# Binding a sheet edge and its hydrophobic flanks on a bacterial oxidoreductase

An exposed β-strand poses a double chemical problem: its backbone needs hydrogen-bond partners, while the nonpolar side chains around it need cover that does not bury nearby charges unpaired. Here that strand belongs to a bacterial SDR family NAD(P)-dependent oxidoreductase, and its partner is a 78-residue minibinder.

Target: MTNQTPPRTWFITGTSSGFGRILTEKLLARGDRVAATLRREGALDDLKAPHGDRLRIATLDLTDTVAIRRVVDQAFADLGRIDVVVSNAGYGLFGAAEEVTDDQIRHQIDTNLIGSIQLIRAVLPHLRAQGGGHVLQFSSAGGQLY

Starting binder: GDEIGTFFFPFPIKRDGKTTYIALIVEIPNNEKNVKQAKKLAKAFGKELEAEPLPIDFSPEPISLDLLEKVPEKQNKY

Structure prediction before any mutation:
């Protein structure tokens, strides 16, 4: 029987509410480290005191390509190694299916996912340099984690 | 409405002898139109990354933390 692996380090976008926040809470509760990005300052401040240095928070607007690179580079420098990058699109791909038209669904998929490619391009060189790592790209903005 | 389905599109990216694993995860109401759109999104995503998806891993249930923790292990098998 092997011992449980060391805590993982995660980089997660779109953490101010919904799925990204819930994921961040669950990972911190089990002892993982999280570098969380959000557009709205203060949304994760309640998690900072209980988790200290295991939670790092940065403001990031995913439409700002220069900021994406700067925030990603800083996160890898600060944490040394990031095991999992979660690119959570953050633009509410679906709230409730009945409330979103087919055209709106298509637009959100095309726009949010293509807009996240810059984040992936920024993280991939770091993951290669560290010898591995995983990217989870979400195309939904559901607020639920079942 | 249709039940939410979760679609995993694995993209192993091999470059300079190293593999980086990307999983596109699409959580979407499971009907024929939306499945076609999810596959179209996966194709566009792969085109941007110059990568082809491996066979789709489908779950008929919404994403959970248990499933998220298993995705890296599934990716490592490619």
């Amino acid at each position: 029987m092997t011992n449980q692996t060391p805590p993982r380090t995660w980089f997660i976008t779109g953490t101010s509410s919904g799925f990204g926040r819930i994921l961040t809470e669950k990972l911190l509760a089990r002892g993982d480290r999280v570098a969380a990005t959000l557009r709205r300052e203060g949304a994760l401040d309640d998690l900072k005191a209980p988790h200290g240095d295991r939670l790092r928070i940065a403001t990031l607007d995913l439409t700002d390509t220069v900021a994406i690179r700067r925030v990603v580079d800083q996160a890898f420098a600060d944490l040394g190694r990031i095991d999992v990058v979660v690119s959570n699109a953050g633009y509410g791909l679906f709230g409730a299916a009945e409330e979103v038209t087919d055209d709106q669904i298509r637009h959100q998929i095309d726009t949010n996912l293509i807009g996240s490619i810059q984040l992936i391009r920024a993280v991939l060189p770091h993951l290669r340099a560290q010898g591995g790592g995983h990217v989870l790209q979400f195309s939904s903005a559901g607020g639920q984690l079942y | 409405g249709d039940e939410i389905g979760t679609f995993f599109f694995p993209f192993p990216i091999k470059r300079d002898g190293k593999t980086t694993y990307i999983a596109l995860i699409v959580e979407i109401p499971n009907n024929e139109k939306n499945v076609k759109q999810a596959k179209k999104l996966a194709k566009a995503f792969g085109k941007e990354l110059e990568a082809e998806p491996l066979p789709i891993d489908f779950s008929p249930e919404p994403i959970s933390l248990d499933l998220l923790e298993k995705v890296p292990e599934k990716q490592n098998k490619y």

All structures are computed, and every effect on binding reflects a prediction model's assessment of the interface, not a measurement.

Initially, the binder's second strand pairs with target V135, Q137 and S139. Its first helix covers target L113, I117 and I120, and its second lies against target L136 and F138. Substitutions always refer to the binder, and each mutant is built on and compared with the baseline, the best design so far.

## The paired strand and its flanks

T20E+K33N+P62L ranks far lower than the starting design. No reliable pose emerges, so only the original contacts can be described: binder T20 against target L124 and L127, binder K33 paired with target D102, and binder P62 on target Y146. A carboxylate beside leucines could be costly, but the substitutions cannot be separated.

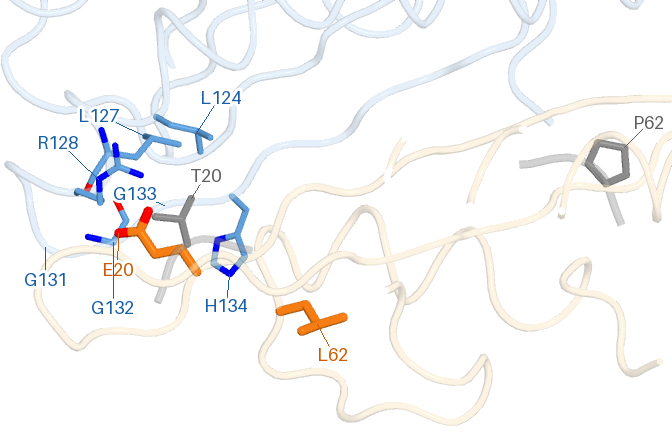
T20E and P62L overlaid on the earlier pose near target L124, L127 and H134, with old side chains gray, new ones orange and target residues blue. Throughout, dashed lines are the polar contacts of just the one model drawn; the text counts only contacts that most of the models share.

P72L outperforms the baseline in silico and is carried forward. In the second helix, proline touches only target H134, whereas leucine also reaches target R8, W10, V84 and L136. The longer nonpolar side chain probably fills this largely hydrophobic patch better. Binder E69 also gains a salt bridge to target R8.

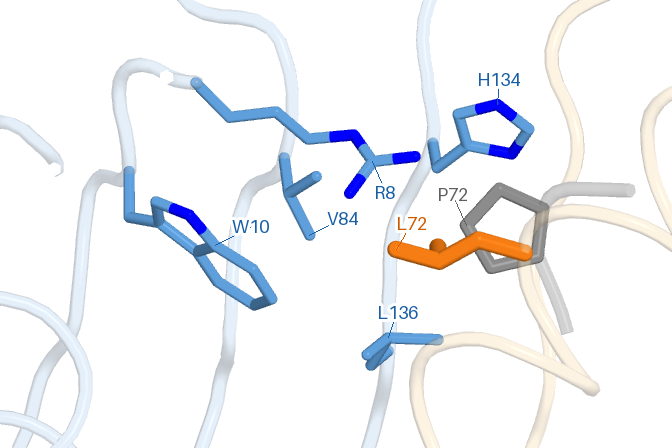
P72L with target R8, W10, V84, H134 and L136.

T20I+A23I+I63F is predicted to be neutral and is not kept. On the strand, binder I20 adds target G132 and binder I23 adds target L136, while loop residue F63 meets the same target F19, F138 and L145 as isoleucine. Packing lost elsewhere may offset the additions.

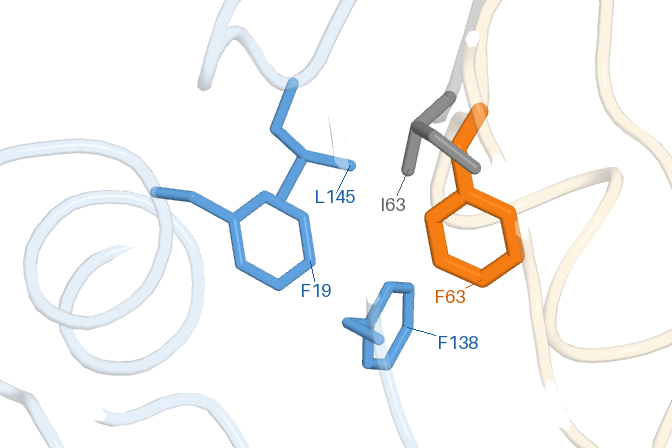
I63F with target F19, F138 and L145.

E27L ranks level with the baseline. This strand position gives up a backbone hydrogen bond to target A141 and the leucine finds no stable partner, suggesting that the bond is dispensable in this pose.

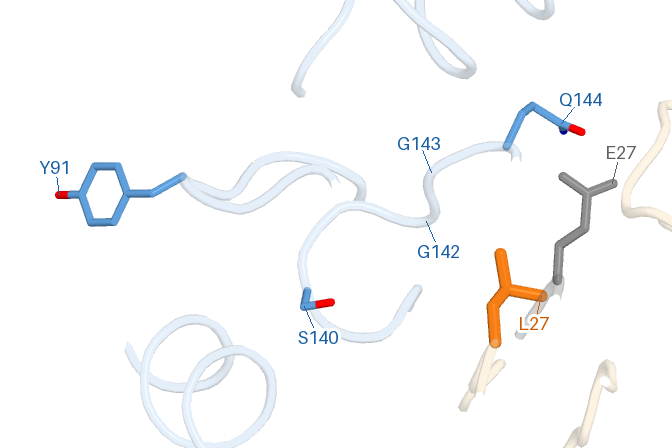
E27L near target Y91, S140 and Q144.

## The first helix and other contact points

L41I is computed to make no appreciable difference. Both isomers touch target F94, and isoleucine trades target I109 for L93 and I105, apparently an even exchange of nonpolar surface.

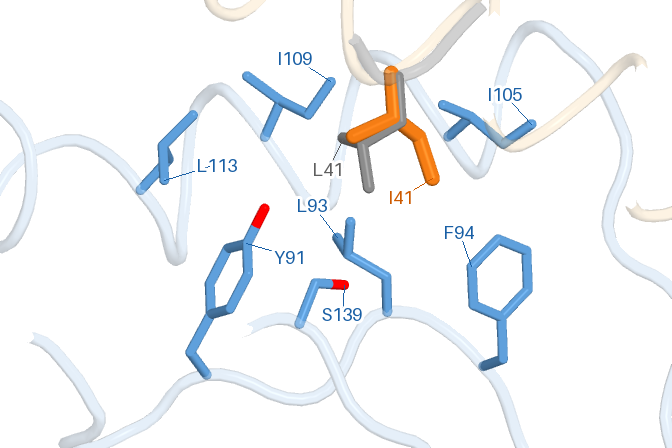
L41I with target L93, F94, I105 and I109.

K33E is likewise predicted to be neutral. Lysine and glutamate both merely graze target E99, which probably explains why charge reversal matters so little.

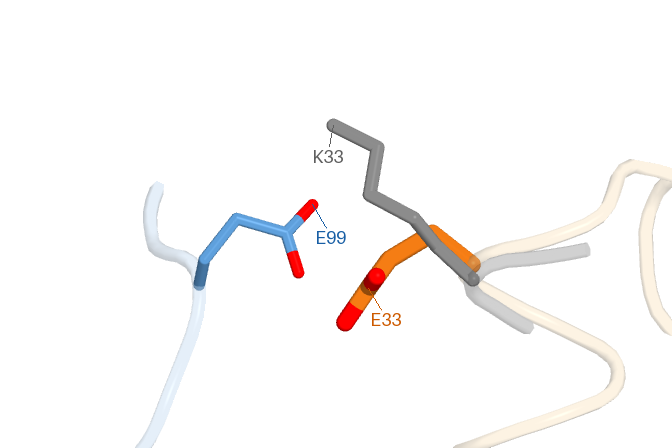
K33E near target E99.

Q37H+E48A+L72M ranks higher and becomes the baseline. The pose shifts, and binder H37 leaves glutamine's nonpolar partners to lie against target R106 and hydrogen-bond to target D110. Binder A48 loses glutamate's salt bridge to target R106 and its packing on target I117, retaining a backbone hydrogen bond to target R121. Flexible M72 keeps the binder on target W10, V84, H134 and L136, adding a backbone hydrogen bond to H134. No single substitution can be credited.

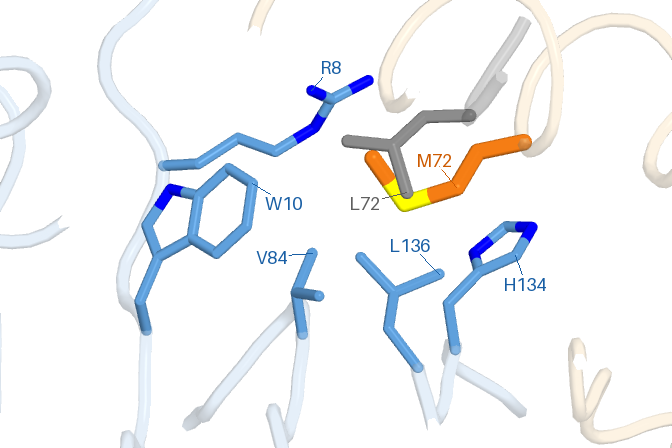
L72M with target W10, V84, H134 and L136.

N31D+A48L+E69K is computed to be strongly unfavorable. Binder L48 gains packing on target L113 and I117 in a shifted pose, but loop residue D31 loses asparagine's hydrogen bond to target D102, and binder K69 forfeits the salt bridges to target R8 and R30. Both new charges match those of their former partners, so repulsion is a plausible cause.

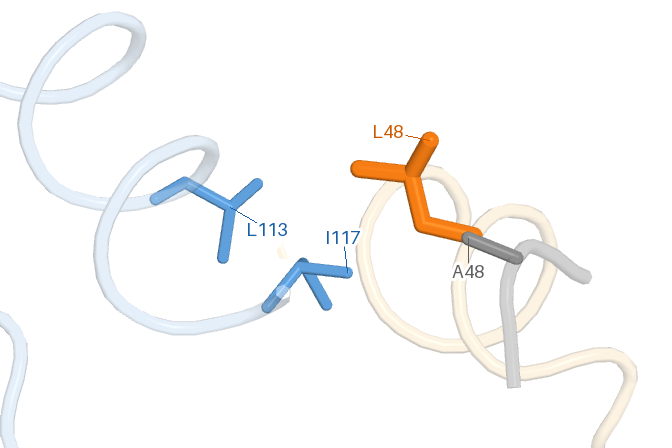
A48L with target L113 and I117.

N34D+H37Y+M72E underperforms badly in silico. In the first helix, D34 loses hydrogen bonds to target D102 and R106, and Y37 loses the one to target D110. Binder E72 pairs with target R8 but abandons target W10, V84 and L136. A salt bridge may be poor compensation for that nonpolar cover, though the other losses could also contribute.

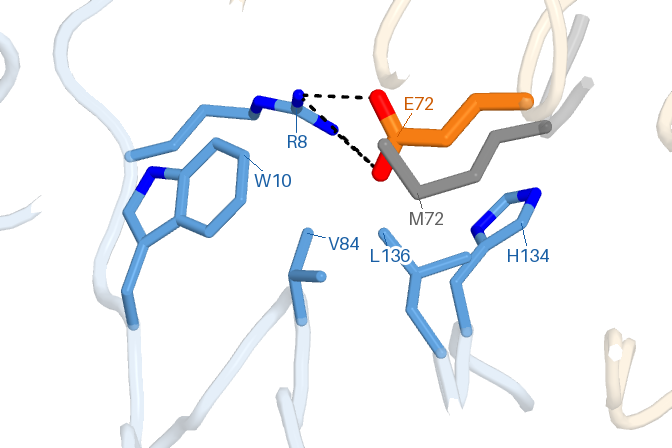
M72E with target R8, W10, V84, H134 and L136.

## Along the sheet edge and the adjoining helix

Y21L+N31Q+L49I ranks lower than the baseline. Binder L21 preserves the backbone pairing and the contact with target H134, and binder I49 stays on target I120. Binder Q31, however, loses the hydrogen bond to target D102, and strand residues L24 and V26 come off target L113 and I109. Any of these losses might matter.

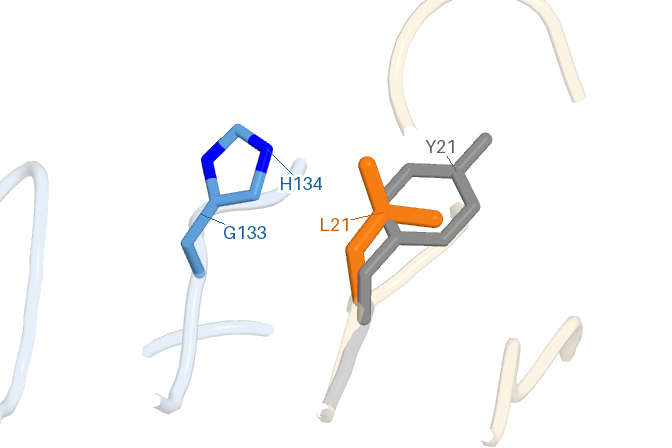
Y21L with target G133 and H134.

Y21F+A23L+A48I is predicted to be deleterious. Strand pairing survives, binder L23 adds packing on target L136, and binder I48 exchanges the backbone hydrogen bond to target R121 for contact with target I117. The contacts offer no clear explanation.

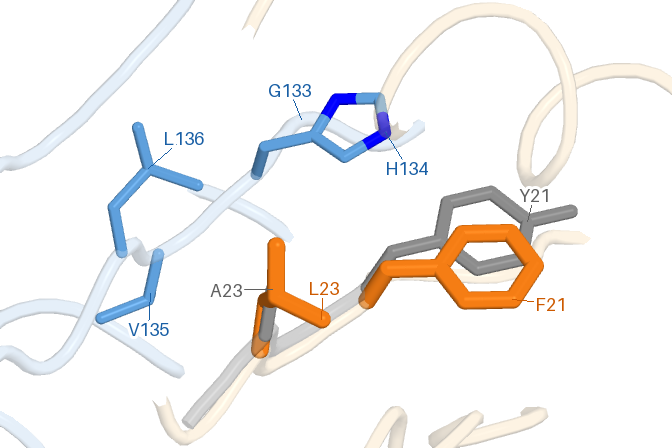
Y21F and A23L with target G133, H134, V135 and L136.

L41A leaves the ranking essentially unchanged and is not adopted. Leucine rests on target D110 and L113, which alanine only brushes. Together with L41I, this suggests that the position contributes little through bulk.

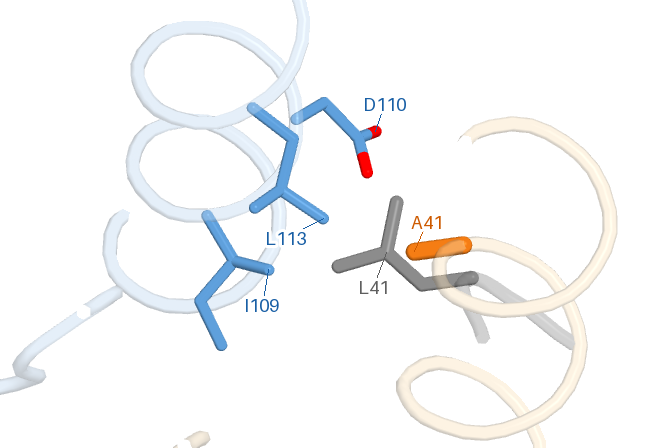
L41A near target I109, D110 and L113.

L24V underperforms in silico. Leucine reaches from the strand to both target L113 and Q137, while the shorter valine retains only Q137. Binder E27 also loses hydrogen bonds to target S139 and S140. Although valine generally suits strands, reach seems to count for more here.

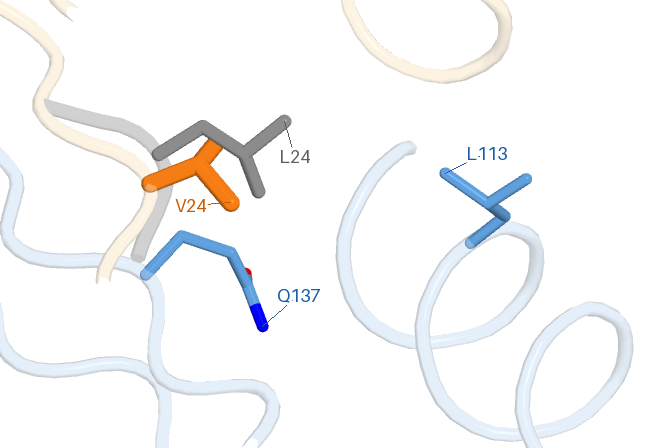
L24V with target L113 and Q137.

A23G+L24P+V26T ranks far lower. Binder G23 keeps its backbone bonds, but P24 loses target L113 and scarcely meets target Q137, while T26 moves from target I109 to S139. Glycine's flexibility and proline's missing amide hydrogen both tend to destabilize sheets, and may compound the lost packing.

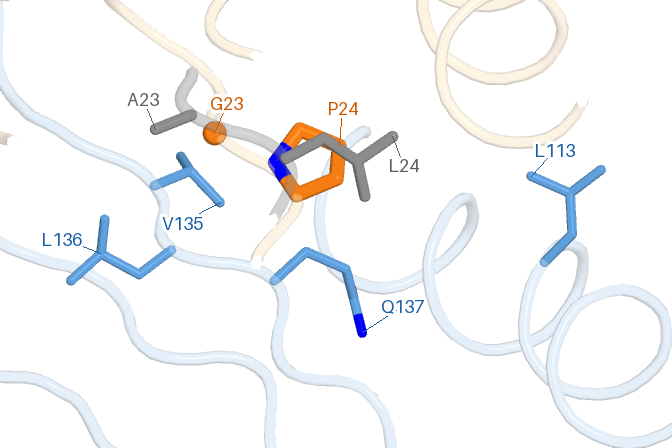
A23G and L24P with target L113, V135, L136 and Q137.

P10N+H37Q+L41Q is computed to be favorable and becomes the baseline. Position 10 has no stable target contact before or after. Restored Q37 gives up target R106 and D110 and only skims target F94, while binder Q41 replaces packing on target D110 and L113 with a hydrogen bond to target S139. As the pose shifts, binder I22, I25 and A48 gain target I120, L136 and I117, respectively. The benefit may come from this reseating, but no substitution is isolated.

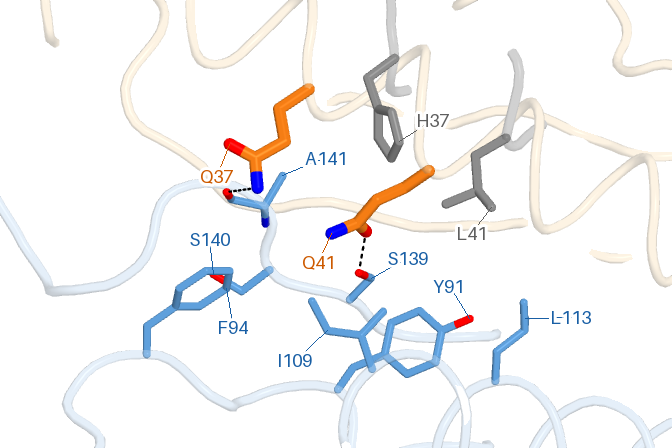
L41Q and H37Q near target F94, L113 and S139.

## The strand ends and the central packing

I28Q is predicted to be neutral. Isoleucine sits against target A141 and glutamine hardly reaches it, so this contact at the strand's end appears to contribute little.

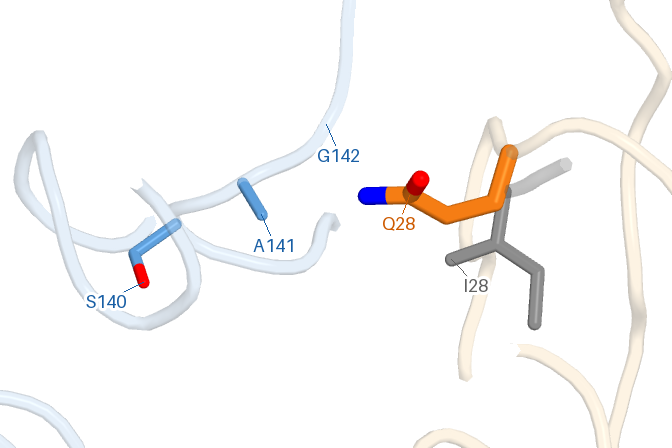
I28Q near target S140, A141 and G142.

I13A+I28Y+P29Q is predicted to be severely deleterious. Binder Y28 and Q29 retain target A141 and Y146, respectively, but A13, on the first strand, loses target L124. Uncovering that leucine may be costly, as may removing proline's backbone constraint.

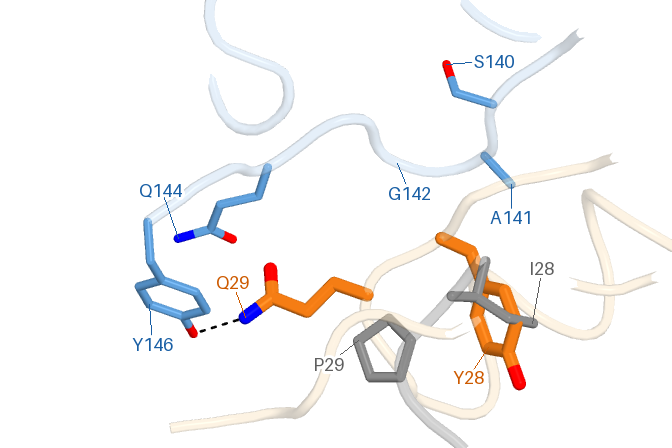
I28Y and P29Q with target A141 and Y146.

A23E+F45L+I63Y ranks far below the baseline. Binder F45 spans target L113, I117, I120 and Q137, whereas leucine makes only slight contact with I120. Binder Y63 keeps target F19 and F138, and E23 keeps its backbone bonds. Losing the ring is the most visible damage, though a new charge beside target L136 could add to it.

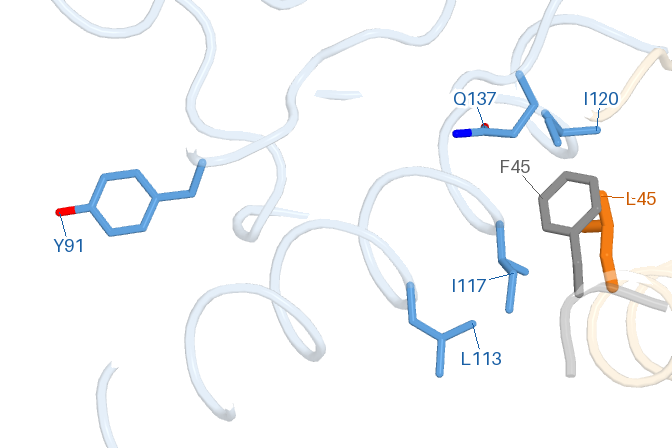
F45L with target L113, I117, I120 and Q137.

T20L+I25H+Q75H is computed to be highly unfavorable. In a shifted pose, binder L20 leaves target L124 for L127, R128 and G132, and binder H75 retains the hydrogen bond to target H134. Binder H25 keeps its strand pairing and target F138 but loses target L136. A polar ring may fit this nonpolar surface poorly, although it is not tested alone.

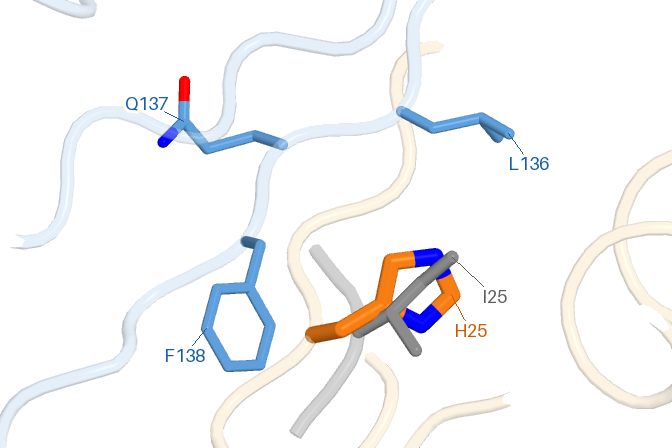
I25H with target L136, Q137 and F138.

## What the site asks of a binder

The best design overall carries P10N+L41Q+E48A+P72M relative to the start, with position 37 back at glutamine. It ranks far higher than the starting binder, and its interface is confidently predicted.

Final binder: GDEIGTFFFNFPIKRDGKTTYIALIVEIPNNEKNVKQAKKQAKAFGKALEAEPLPIDFSPEPISLDLLEKVMEKQNKY

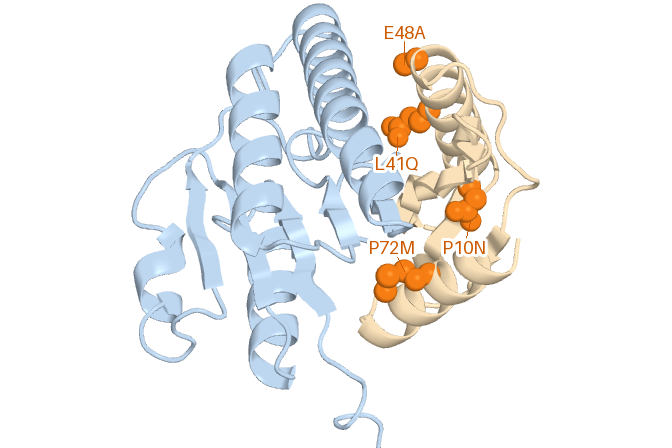
The final complex, with the target pale blue, the binder pale orange and side chains that differ from the start as orange spheres.

The predictions favor a strand that pairs with target V135, Q137 and S139 through binder positions 23 and 25, with nonpolar cover on both faces. On one face, binder I13, I22 and aromatic F45 cover the target surface from L113 to L124. On the other, binder I25, I63 and L68 meet target F19, L136 and F138. Single substitutions give the firmest guidance: leucine over valine at position 24, and leucine over proline at position 72, where methionine also serves on the patch around target W10.

The best-ranked design also places binder E69 against target R8 and R30, a small alanine at position 48, and a hydrogen-bonding glutamine at position 41. Positions 27, 28, 33 and 41 tolerate the single substitutions tried.

On the less certain evidence of combined substitutions, the predictions disfavor glycine or proline in the paired strand, charged or polar residues at positions 23, 25 and 72, smaller side chains at 13 and 45, bulky nonpolar ones at 48, and a positive charge at 69.